Mutating a minibinder against a phage tail assembly chaperone

The target was a phage tail assembly chaperone from Eubacteriales, possibly a single domain of it.

Target sequence: MDFQEFMLGNALPVENRKVTVSKRFVKDGKAIPWEIRAITNDEDETLRKNFMRRVPAPGKAGKRGQYVQDFDGPGYMSALCAACVVYPNLNDAALQDSYKVKDAEALLRAMLTPGELGDLAAEVQEHCGFDVSMADKVEEAKN

Starting minibinder sequence: HERESEGESEREREKRERRERVLAELREHHRRKRDYFRNLQLNYLRRNGPGAENSADGKMFAGILRKIAKRYRRLVAELFS

Predicted complex (target, then binder):
Amino acid sequence: MDFQEFMLGNALPVENRKVTVSKRFVKDGKAIPWEIRAITNDEDETLRKNFMRRVPAPGKAGKRGQYVQDFDGPGYMSALCAACVVYPNLNDAALQDSYKVKDAEALLRAMLTPGELGDLAAEVQEHCGFDVSMADKVEEAKN
Amino acid sequence: HERESEGESEREREKRERRERVLAELREHHRRKRDYFRNLQLNYLRRNGPGAENSADGKMFAGILRKIAKRYRRLVAELFS
């Protein structure tokens, strides 16, 4: 049995997606599209673990020393977005310096308004987590 | 012609049925996406108390939900354009 088509490097890559995140970053009078990649399952699992915290349970249970898991949703969302953005390069030192930040996640939060970050997060989640473009299905059905 | 009229009726019925199937898929896709982000939003608001909706993170979640709803409405409108 030959599995060459399944070997790392032989499978077709998941294509990056260009998205309009913000109209405030302009070249030649046009908003510059951002480019996002798909996250792998292993990357996402590692990322989610970084945002799980054990915190004291609320109320009497917490006073008795019981703990519950607490997920930092906002932190995860911004980290996921930072991991998926391939253009602009959020790890570029000059770009980070211009915003006086030291990492890609902080840069993203400095560059974008909360609404723009929300728009990016929705696009990243669509690209990484949900299948088949509903826009394509709608176009096919309406004809 | 009766055959032409019957043929157009069958084409119209098939198109309507296809649109109804896609609409059902749109609704379910939208529901899953909205519920996922709404749960994250509610958990954030519960943890951070009154006024959290006005924080940067609160506004981010509101923005996600607005974009999802706007995209859904646009796709429904296109389906029946």
């Amino acid at each position: 049995m030959d599995f060459q088509e399944f070997m790392l490097g032989n499978a077709l890559p998941v294509e990056n997606r260009k998205v309009t995140v913000s109209k405030r970053f302009v070249k030649d009078g046009k908003a510059i599209p951002w480019e996002i990649r798909a996250i792998t399952n292993d990357e996402d699992e590692t990322l989610r673990k970084n945002f799980m915290r054990r915190v004291p349970a609320p109320g009497k249970a917490g006073k008795r020393g019981q703990y519950v898991q607490d997920f930092d949703g906002p932190g995860y969302m911004s980290a996921l977005c930072a991991a998926c953005v391939v253009y602009p390069n959020l790890n570029d030192a000059a770009l980070q310096d211009s915003y006086k930040v030291k990492d890609a996640e902080a840069l993203l939060r400095a560059m974008l308004t909360p609404g723009e970050l929300g728009d990016l997060a929705a696009e990243v989640q669509e690209h990484c987590g949900f299948d088949v473009s509903m826009a394509d299905k709608v176009e096919e059905a309406k004809n | 012609h009766e055959r032409e009229s019957e043929g157009e009726s069958e084409r119209e019925r098939e198109k309507r049925e296809r649109r109804e199937r896609v609409l059902a898929e749109l609704r379910e896709h939208h529901r899953r996406k909205r519920d996922y982000f709404r749960n994250l939003q509610l958990n954030y608001l519960r943890r951070n108390g009154p006024g959290a909706e006005n924080s940067a993170d609160g506004k981010m979640f509101a923005g996600i939900l607005r974009k999802i709803a706007k995209r859904y409405r646009r796709l429904v409108a296109e389906l029946f354009s």

Every structure and effect on binding described here was computed, not measured.

The first trial made the binder mutations Leu26Arg + Tyr36Ile in the second helix. Leu26 had rested against target Met134, and Tyr36 had hydrogen-bonded to target Arg48. For binding to the target, the pair was predicted to be very harmful, and the starting design remained the parent, the best design so far and the basis for the next trial. No reliable bound arrangement emerged, so the new contacts could not be read. Arginine may have brought charge onto a nonpolar patch, and isoleucine has no side-chain hydrogen-bonding group, but the two effects were not separated.

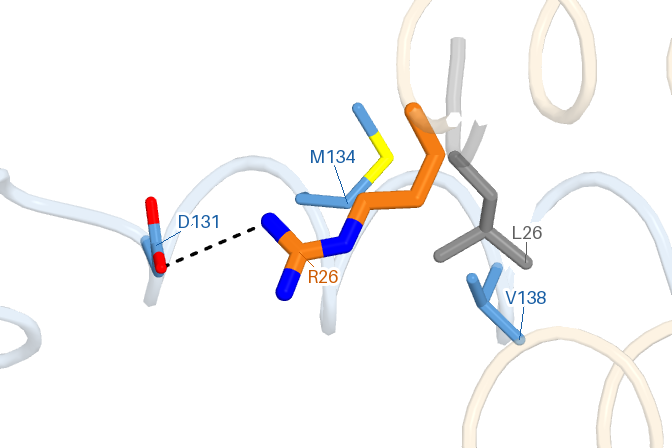
Leu26Arg near target Asp131, Met134 and Val138, with the old side chain in gray, the new one in orange and target residues in blue. In every panel, a dashed line is a polar contact in that particular model; only those that persist from model to model count as bonds in the text.

Next came Lys15Asn + Arg71Pro. Lys15, in the second helix, had hydrogen-bonded to the backbone of target Lys142. Arg71, in the third, had formed a salt bridge with target Glu126 while lying near the like charge of target Arg17. The modelled complex was much looser than the parent's. Asn15 only grazed target Asn143, Pro71 hardly reached target Glu126, and binder Lys67 lost its salt bridge to target Glu123. Proline lacks the backbone NH that a helix needs, making it the likelier culprit, though it was not tested alone.

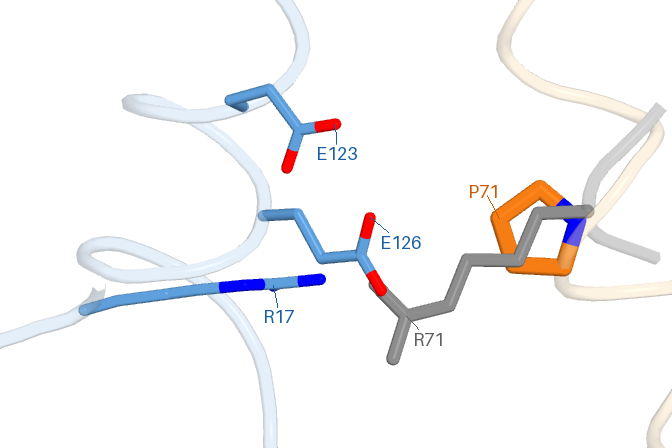
Arg71Pro with target Arg17, Glu123 and Glu126.

Lys15Tyr then replaced the same lysine, with its hydrogen bond to the target backbone, by an aromatic residue. Predicted affinity stayed about where it was, and the parent was kept. Tyr15 lay against target Lys142 and binder Arg18 gained a hydrogen bond to the backbone of target Ala141, while binder Tyr36 lost its bond to target Arg48. These small exchanges may have cancelled out.

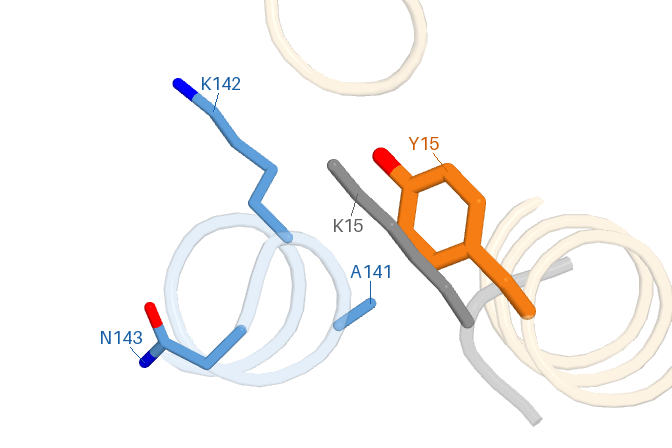
Lys15Tyr with target Ala141, Lys142 and Asn143.

His29Asn + Tyr36Gly changed a histidine that lay against target Met134 and the tyrosine that bonded to target Arg48. The pair left predicted binding essentially unchanged. Asn29 kept the methionine contact and hydrogen-bonded to Asp131 in a target loop. Gly36 made no lasting contact, and binder Lys33 lost its salt bridge to target Glu126. Gains may have masked losses, but Tyr36 appeared dispensable here, which cast more suspicion on Leu26Arg in the first trial.

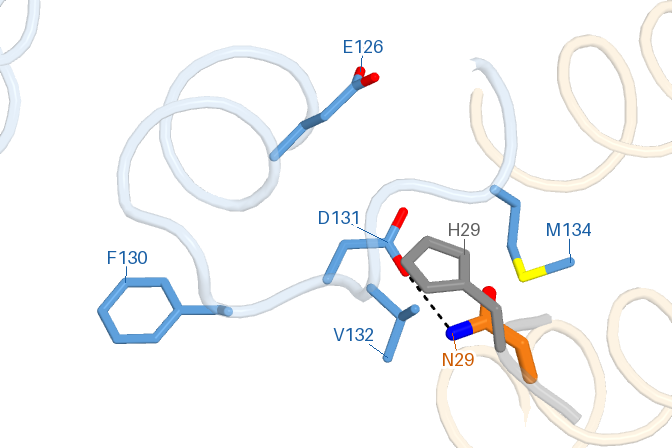
His29Asn with target Glu126, Phe130, Asp131, Val132 and Met134.

Lys15Leu put a nonpolar side chain in place of the lysine that bonded to the backbone of target Lys142. For binding, it was computed to be inconsequential. Leu15 merely brushed target Ala141, Lys142 and Asn143. Binder Arg18 found the backbone of target Glu140, and binder Tyr36 again let go of target Arg48. With both tyrosine and leucine tolerated, the lysine's hydrogen bond seemed to contribute little.

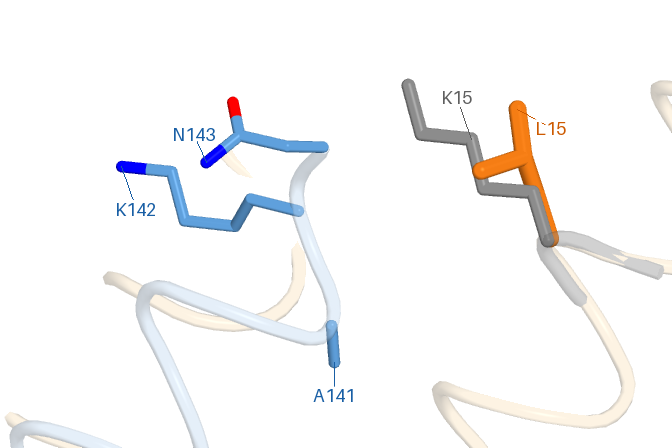
Lys15Leu with target Ala141, Lys142 and Asn143.

Lys33Tyr + Arg47Leu altered two charged residues of the second helix. Lys33 had paired with target Glu126. Arg47 had paired with Asp70 on a target strand and hydrogen-bonded to the backbone of neighboring Phe71. The complex was predicted to be about as tight as the parent's. Tyr33 lay against target Gln125, Glu126 and Phe130 and bonded to the backbone of the first two. Leu47 still touched target Asp70, which gained a hydrogen bond from binder Asn43. The new contacts plausibly made up for the lost salt bridges.

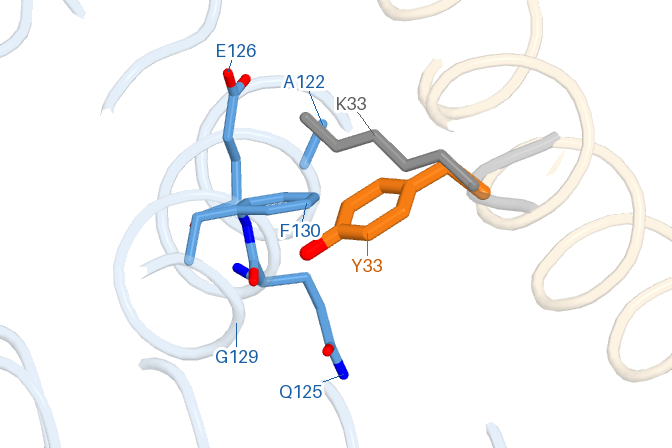
Lys33Tyr with target Ala122, Gln125, Glu126, Gly129 and Phe130.

Tyr44Met exchanged a second-helix ring that sat against target Pro74 for a flexible chain. Predicted affinity decreased, and the parent stood. Met44 still touched the proline, while binder Asn43 gained a bond to the backbone of target Phe71 and binder Arg47 reached target Asp72. The contacts alone did not explain the loss. Aromatic faces stack well on proline, however, and methionine may have been a poorer partner.

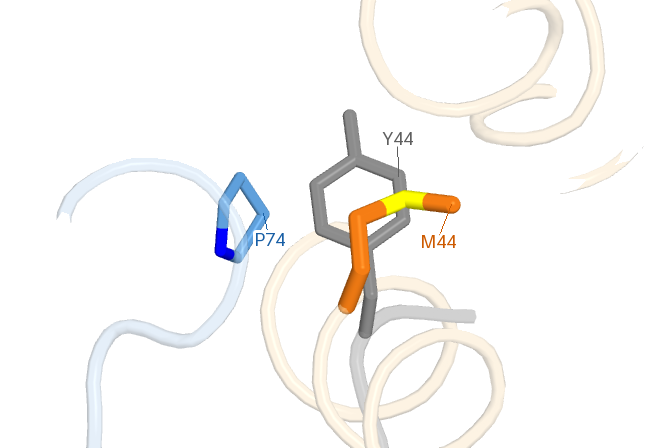
Tyr44Met with target Pro74.

Phe37Tyr added a hydroxyl to a second-helix ring lying against target Met77 and Gln125. It weakened binding in the model and was dropped. Tyr37 kept both contacts and even hydrogen-bonded to target Gln125. The site may have been too cramped for a longer side chain, a reminder that an added hydrogen bond need not pay for itself.

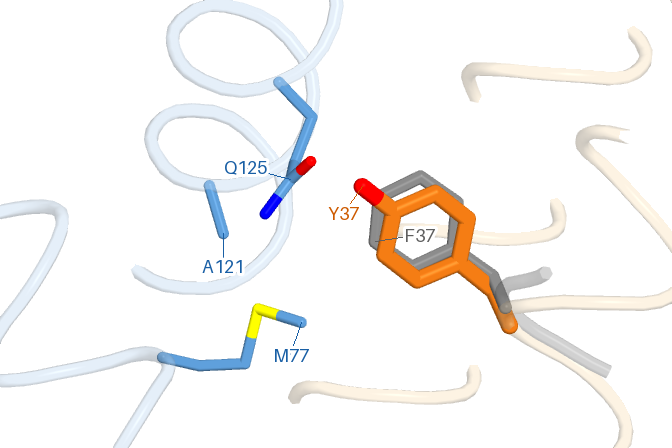
Phe37Tyr with target Met77, Ala121 and Gln125.

His29Asn + Arg47Lys revisited the histidine on target Met134 and the arginine that engaged target Asp70 and Phe71. For binding to the target, the pair was predicted to be beneficial, and this design became the parent. Asn29 stayed on the methionine, which binder Glu25 now touched too. Lys47 preserved the salt bridge and the backbone hydrogen bond. Smaller side chains may have let the helix settle better, but the contacts changed little and neither mutation could be credited alone.

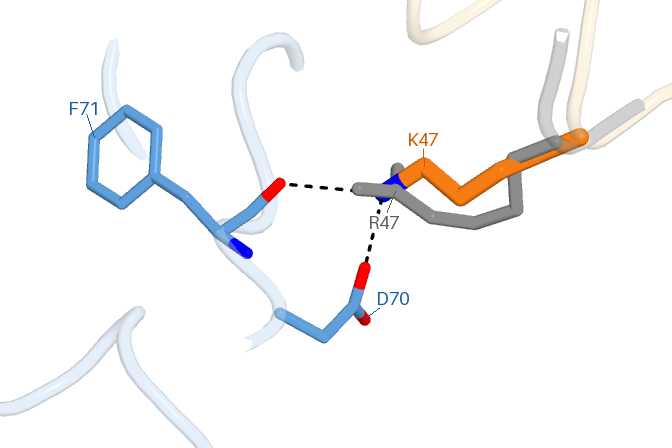
Arg47Lys with target Asp70 and Phe71.

His30Tyr changed a second-helix residue that had no lasting contact with the target. The modelled complex was about as tight as the new parent's, and the mutation was set aside. Tyr30 did not engage the target either, so the larger ring presumably had nothing to add.

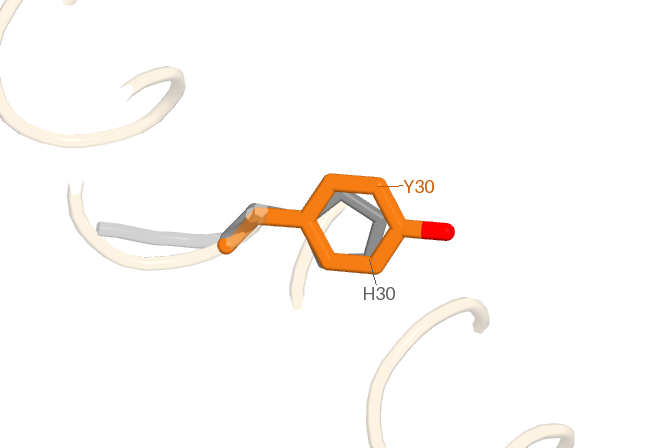
His30Tyr, with no target residue near enough to show.

Gly63Ala + Glu78Asp moved to the third helix, where Gly63 had barely reached target Asp119 and Glu78 had skimmed target Val138 and Lys142. Predicted affinity increased, and both mutations were carried forward. Ala63 nestled against target Gly115 and Gly118. Asp78 touched target Val138 and formed a salt bridge with target Lys142, despite the like charge of target Glu139 nearby. Binder Leu26 also reached target Val138. Glycines leave room on a helix surface for a methyl group, and alanine favors a helix more than glycine does, so either that fit or the new salt bridge could have helped.

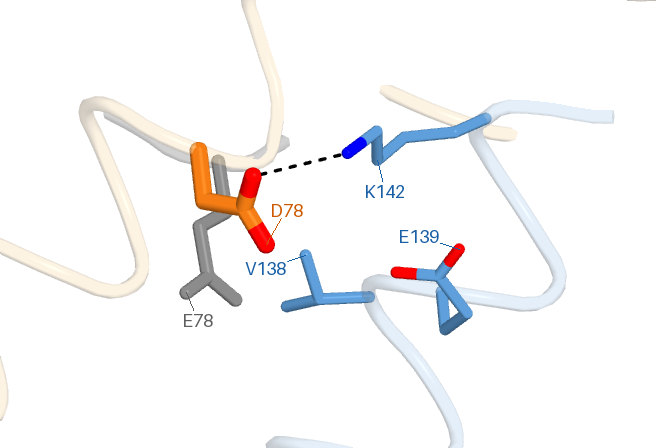
Glu78Asp with target Val138, Glu139 and Lys142.

Leu40Tyr + Asp78Ala changed a second-helix leucine resting on target Phe71 and the aspartate just paired with target Lys142. Together they left computed binding much as it was, and neither was kept. Tyr40 spread across target Phe71, Gly73, Tyr76 and Met77, and binder Lys33 gained a salt bridge to target Asp131. Ala78 gave up its predecessor's salt bridge and scarcely touched the target. Broader packing may have offset that loss, or both changes may have mattered little.

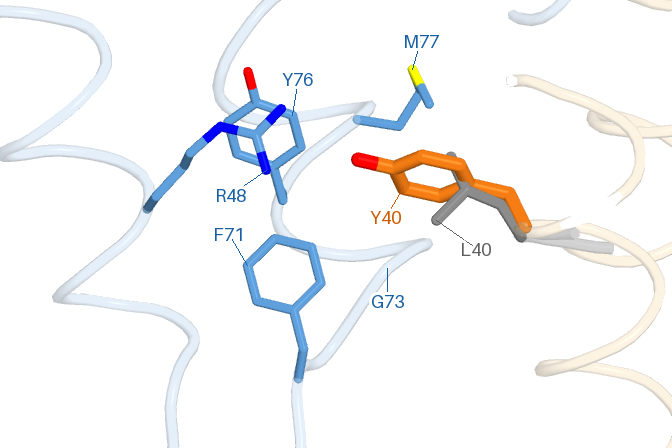
Leu40Tyr with target Arg48, Phe71, Gly73, Tyr76 and Met77.

Phe37Asn replaced the ring against target Met77 and Gln125 with a small amide. For binding, the model found it beneficial, and it joined the parent. Asn37 hydrogen-bonded to target Gln125, and binder Ile64 now reached target Met77. Tyrosine had bonded to the same glutamine on an earlier parent yet fared worse, so the bond alone was an unlikely explanation. The site probably favored a polar group with less bulk, leaving the isoleucine to cover the methionine.

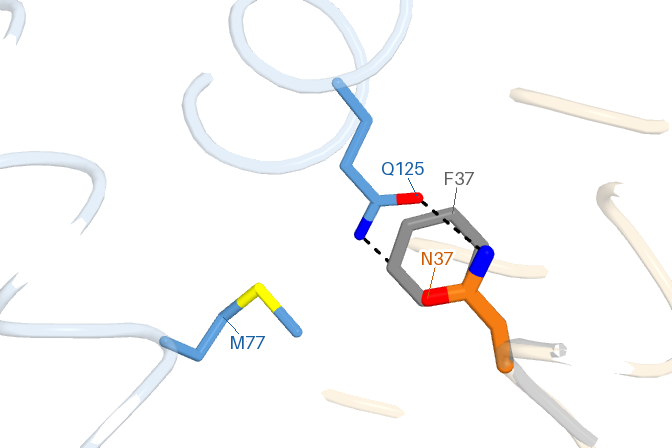
Phe37Asn with target Met77 and Gln125.

His1Ser + Arg19Val altered the binder's first residue, which made no lasting target contact, and a second-helix arginine that just brushed target Ala141. The predicted complex was no tighter or looser to speak of. Both replacements stayed equally peripheral, which probably explained the result. Elsewhere, binder Arg18 bonded to the backbone of target Ala141, the backbone of binder Asp78 bonded to target Lys142, and binder Leu75 slipped off target Val138.

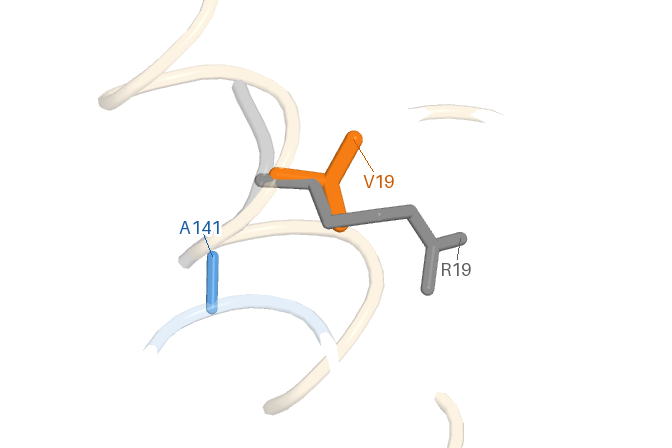
Arg19Val with target Ala141.

Lys59Ile changed a third-helix lysine that, in this parent, only grazed target Pro114. Affinity was predicted to stay put, and the parent was retained. Ile59 sat more fully against the proline, but this small nonpolar contact apparently added too little to matter.

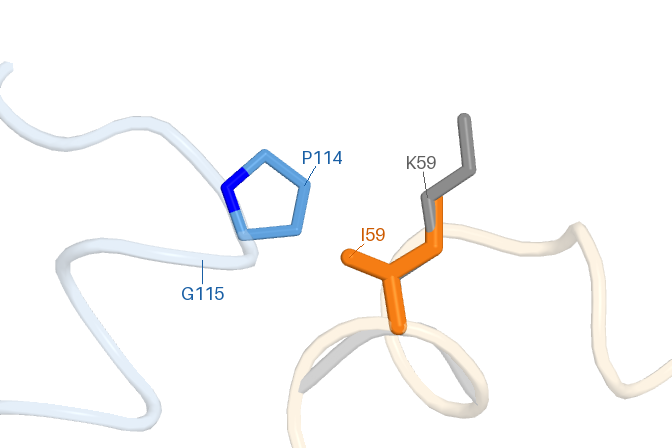
Lys59Ile with target Pro114 and Gly115.

His30Tyr + Arg74Glu combined the earlier tyrosine with a charge reversal in the third helix. Neither original residue had steadily touched the target. The pair left modelled binding about the same. Neither replacement engaged the target, and binder Lys33 simply traded target Glu126 for target Asp131, one acidic partner for another.

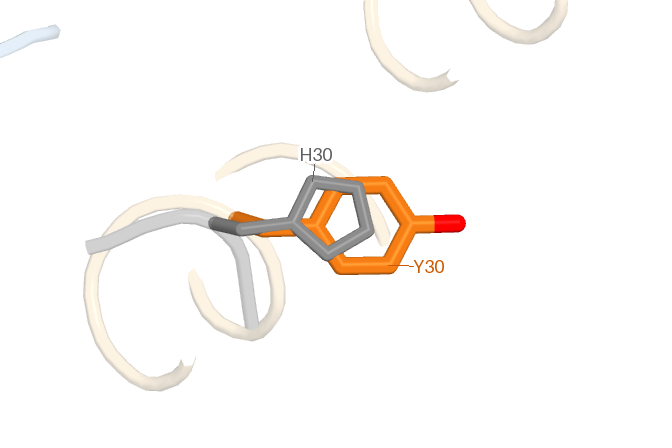
His30Tyr from the pair with Arg74Glu, with no target residue near enough to show.

His30Tyr + Arg73Gln coupled that tyrosine with removal of a third-helix charge, again at positions without lasting target contacts. For binding, the pair was predicted to be inconsequential. Tyr30 and Gln73 also stayed clear of the target, the likely reason that so little changed.

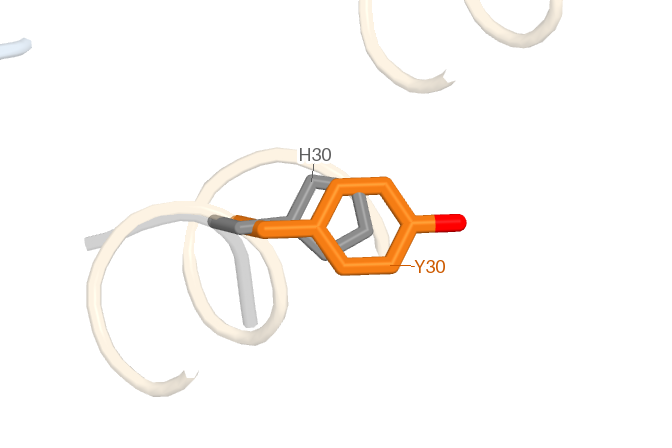
His30Tyr from the pair with Arg73Gln, with no target residue near enough to show.

The best design overall carried His29Asn + Phe37Asn + Arg47Lys + Gly63Ala + Glu78Asp. It was predicted to bind far better than the starting design, with a confidently modelled interface.

Final minibinder sequence: HERESEGESEREREKRERRERVLAELRENHRRKRDYNRNLQLNYLRKNGPGAENSADGKMFAAILRKIAKRYRRLVADLFS

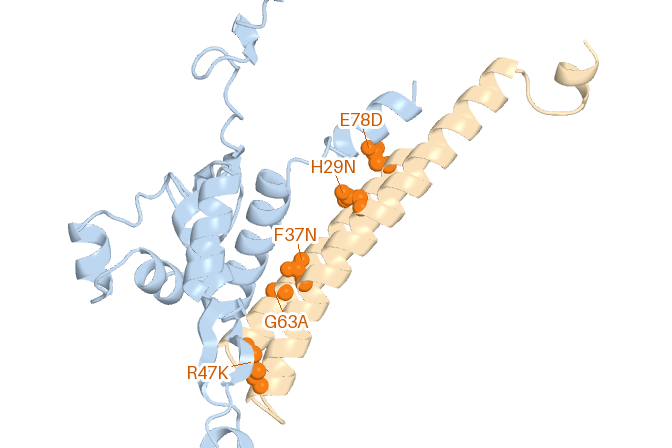
The whole final complex, with the target in pale blue, the binder in pale orange and side chains that differ from the start as orange spheres.

The predictions favored a binder that laid nonpolar side chains from two helices along the target. Binder Val22, Leu26, Leu75 and Leu79 covered the patch around target Met134 and Val138. Binder Leu40 met target Phe71, while binder Tyr44, Met60, Phe61 and Ile64 covered target Pro74 and Met77. Many of these were never varied, but position 44 preferred its aromatic ring to methionine. A small amide suited position 37, facing target Gln125. Asparagine at 29, lysine at 47, alanine at 63 and aspartate at 78 were favored as members of pairs.

Complementary charges completed the modelled interface: binder Lys47 with target Asp70, binder Lys67 with target Glu123, binder Lys33 and Arg71 with target Glu126, and binder Glu25, Asp57 and Asp78 with target Lys137, Arg109 and Lys142, respectively. Changes at binder positions 1, 15, 19, 30, 59, 73 and 74 offered little. The predictions argued against tyrosine at 37 and methionine at 44 and, less certainly because each came with another mutation, against arginine at 26 and proline within the helix at 71.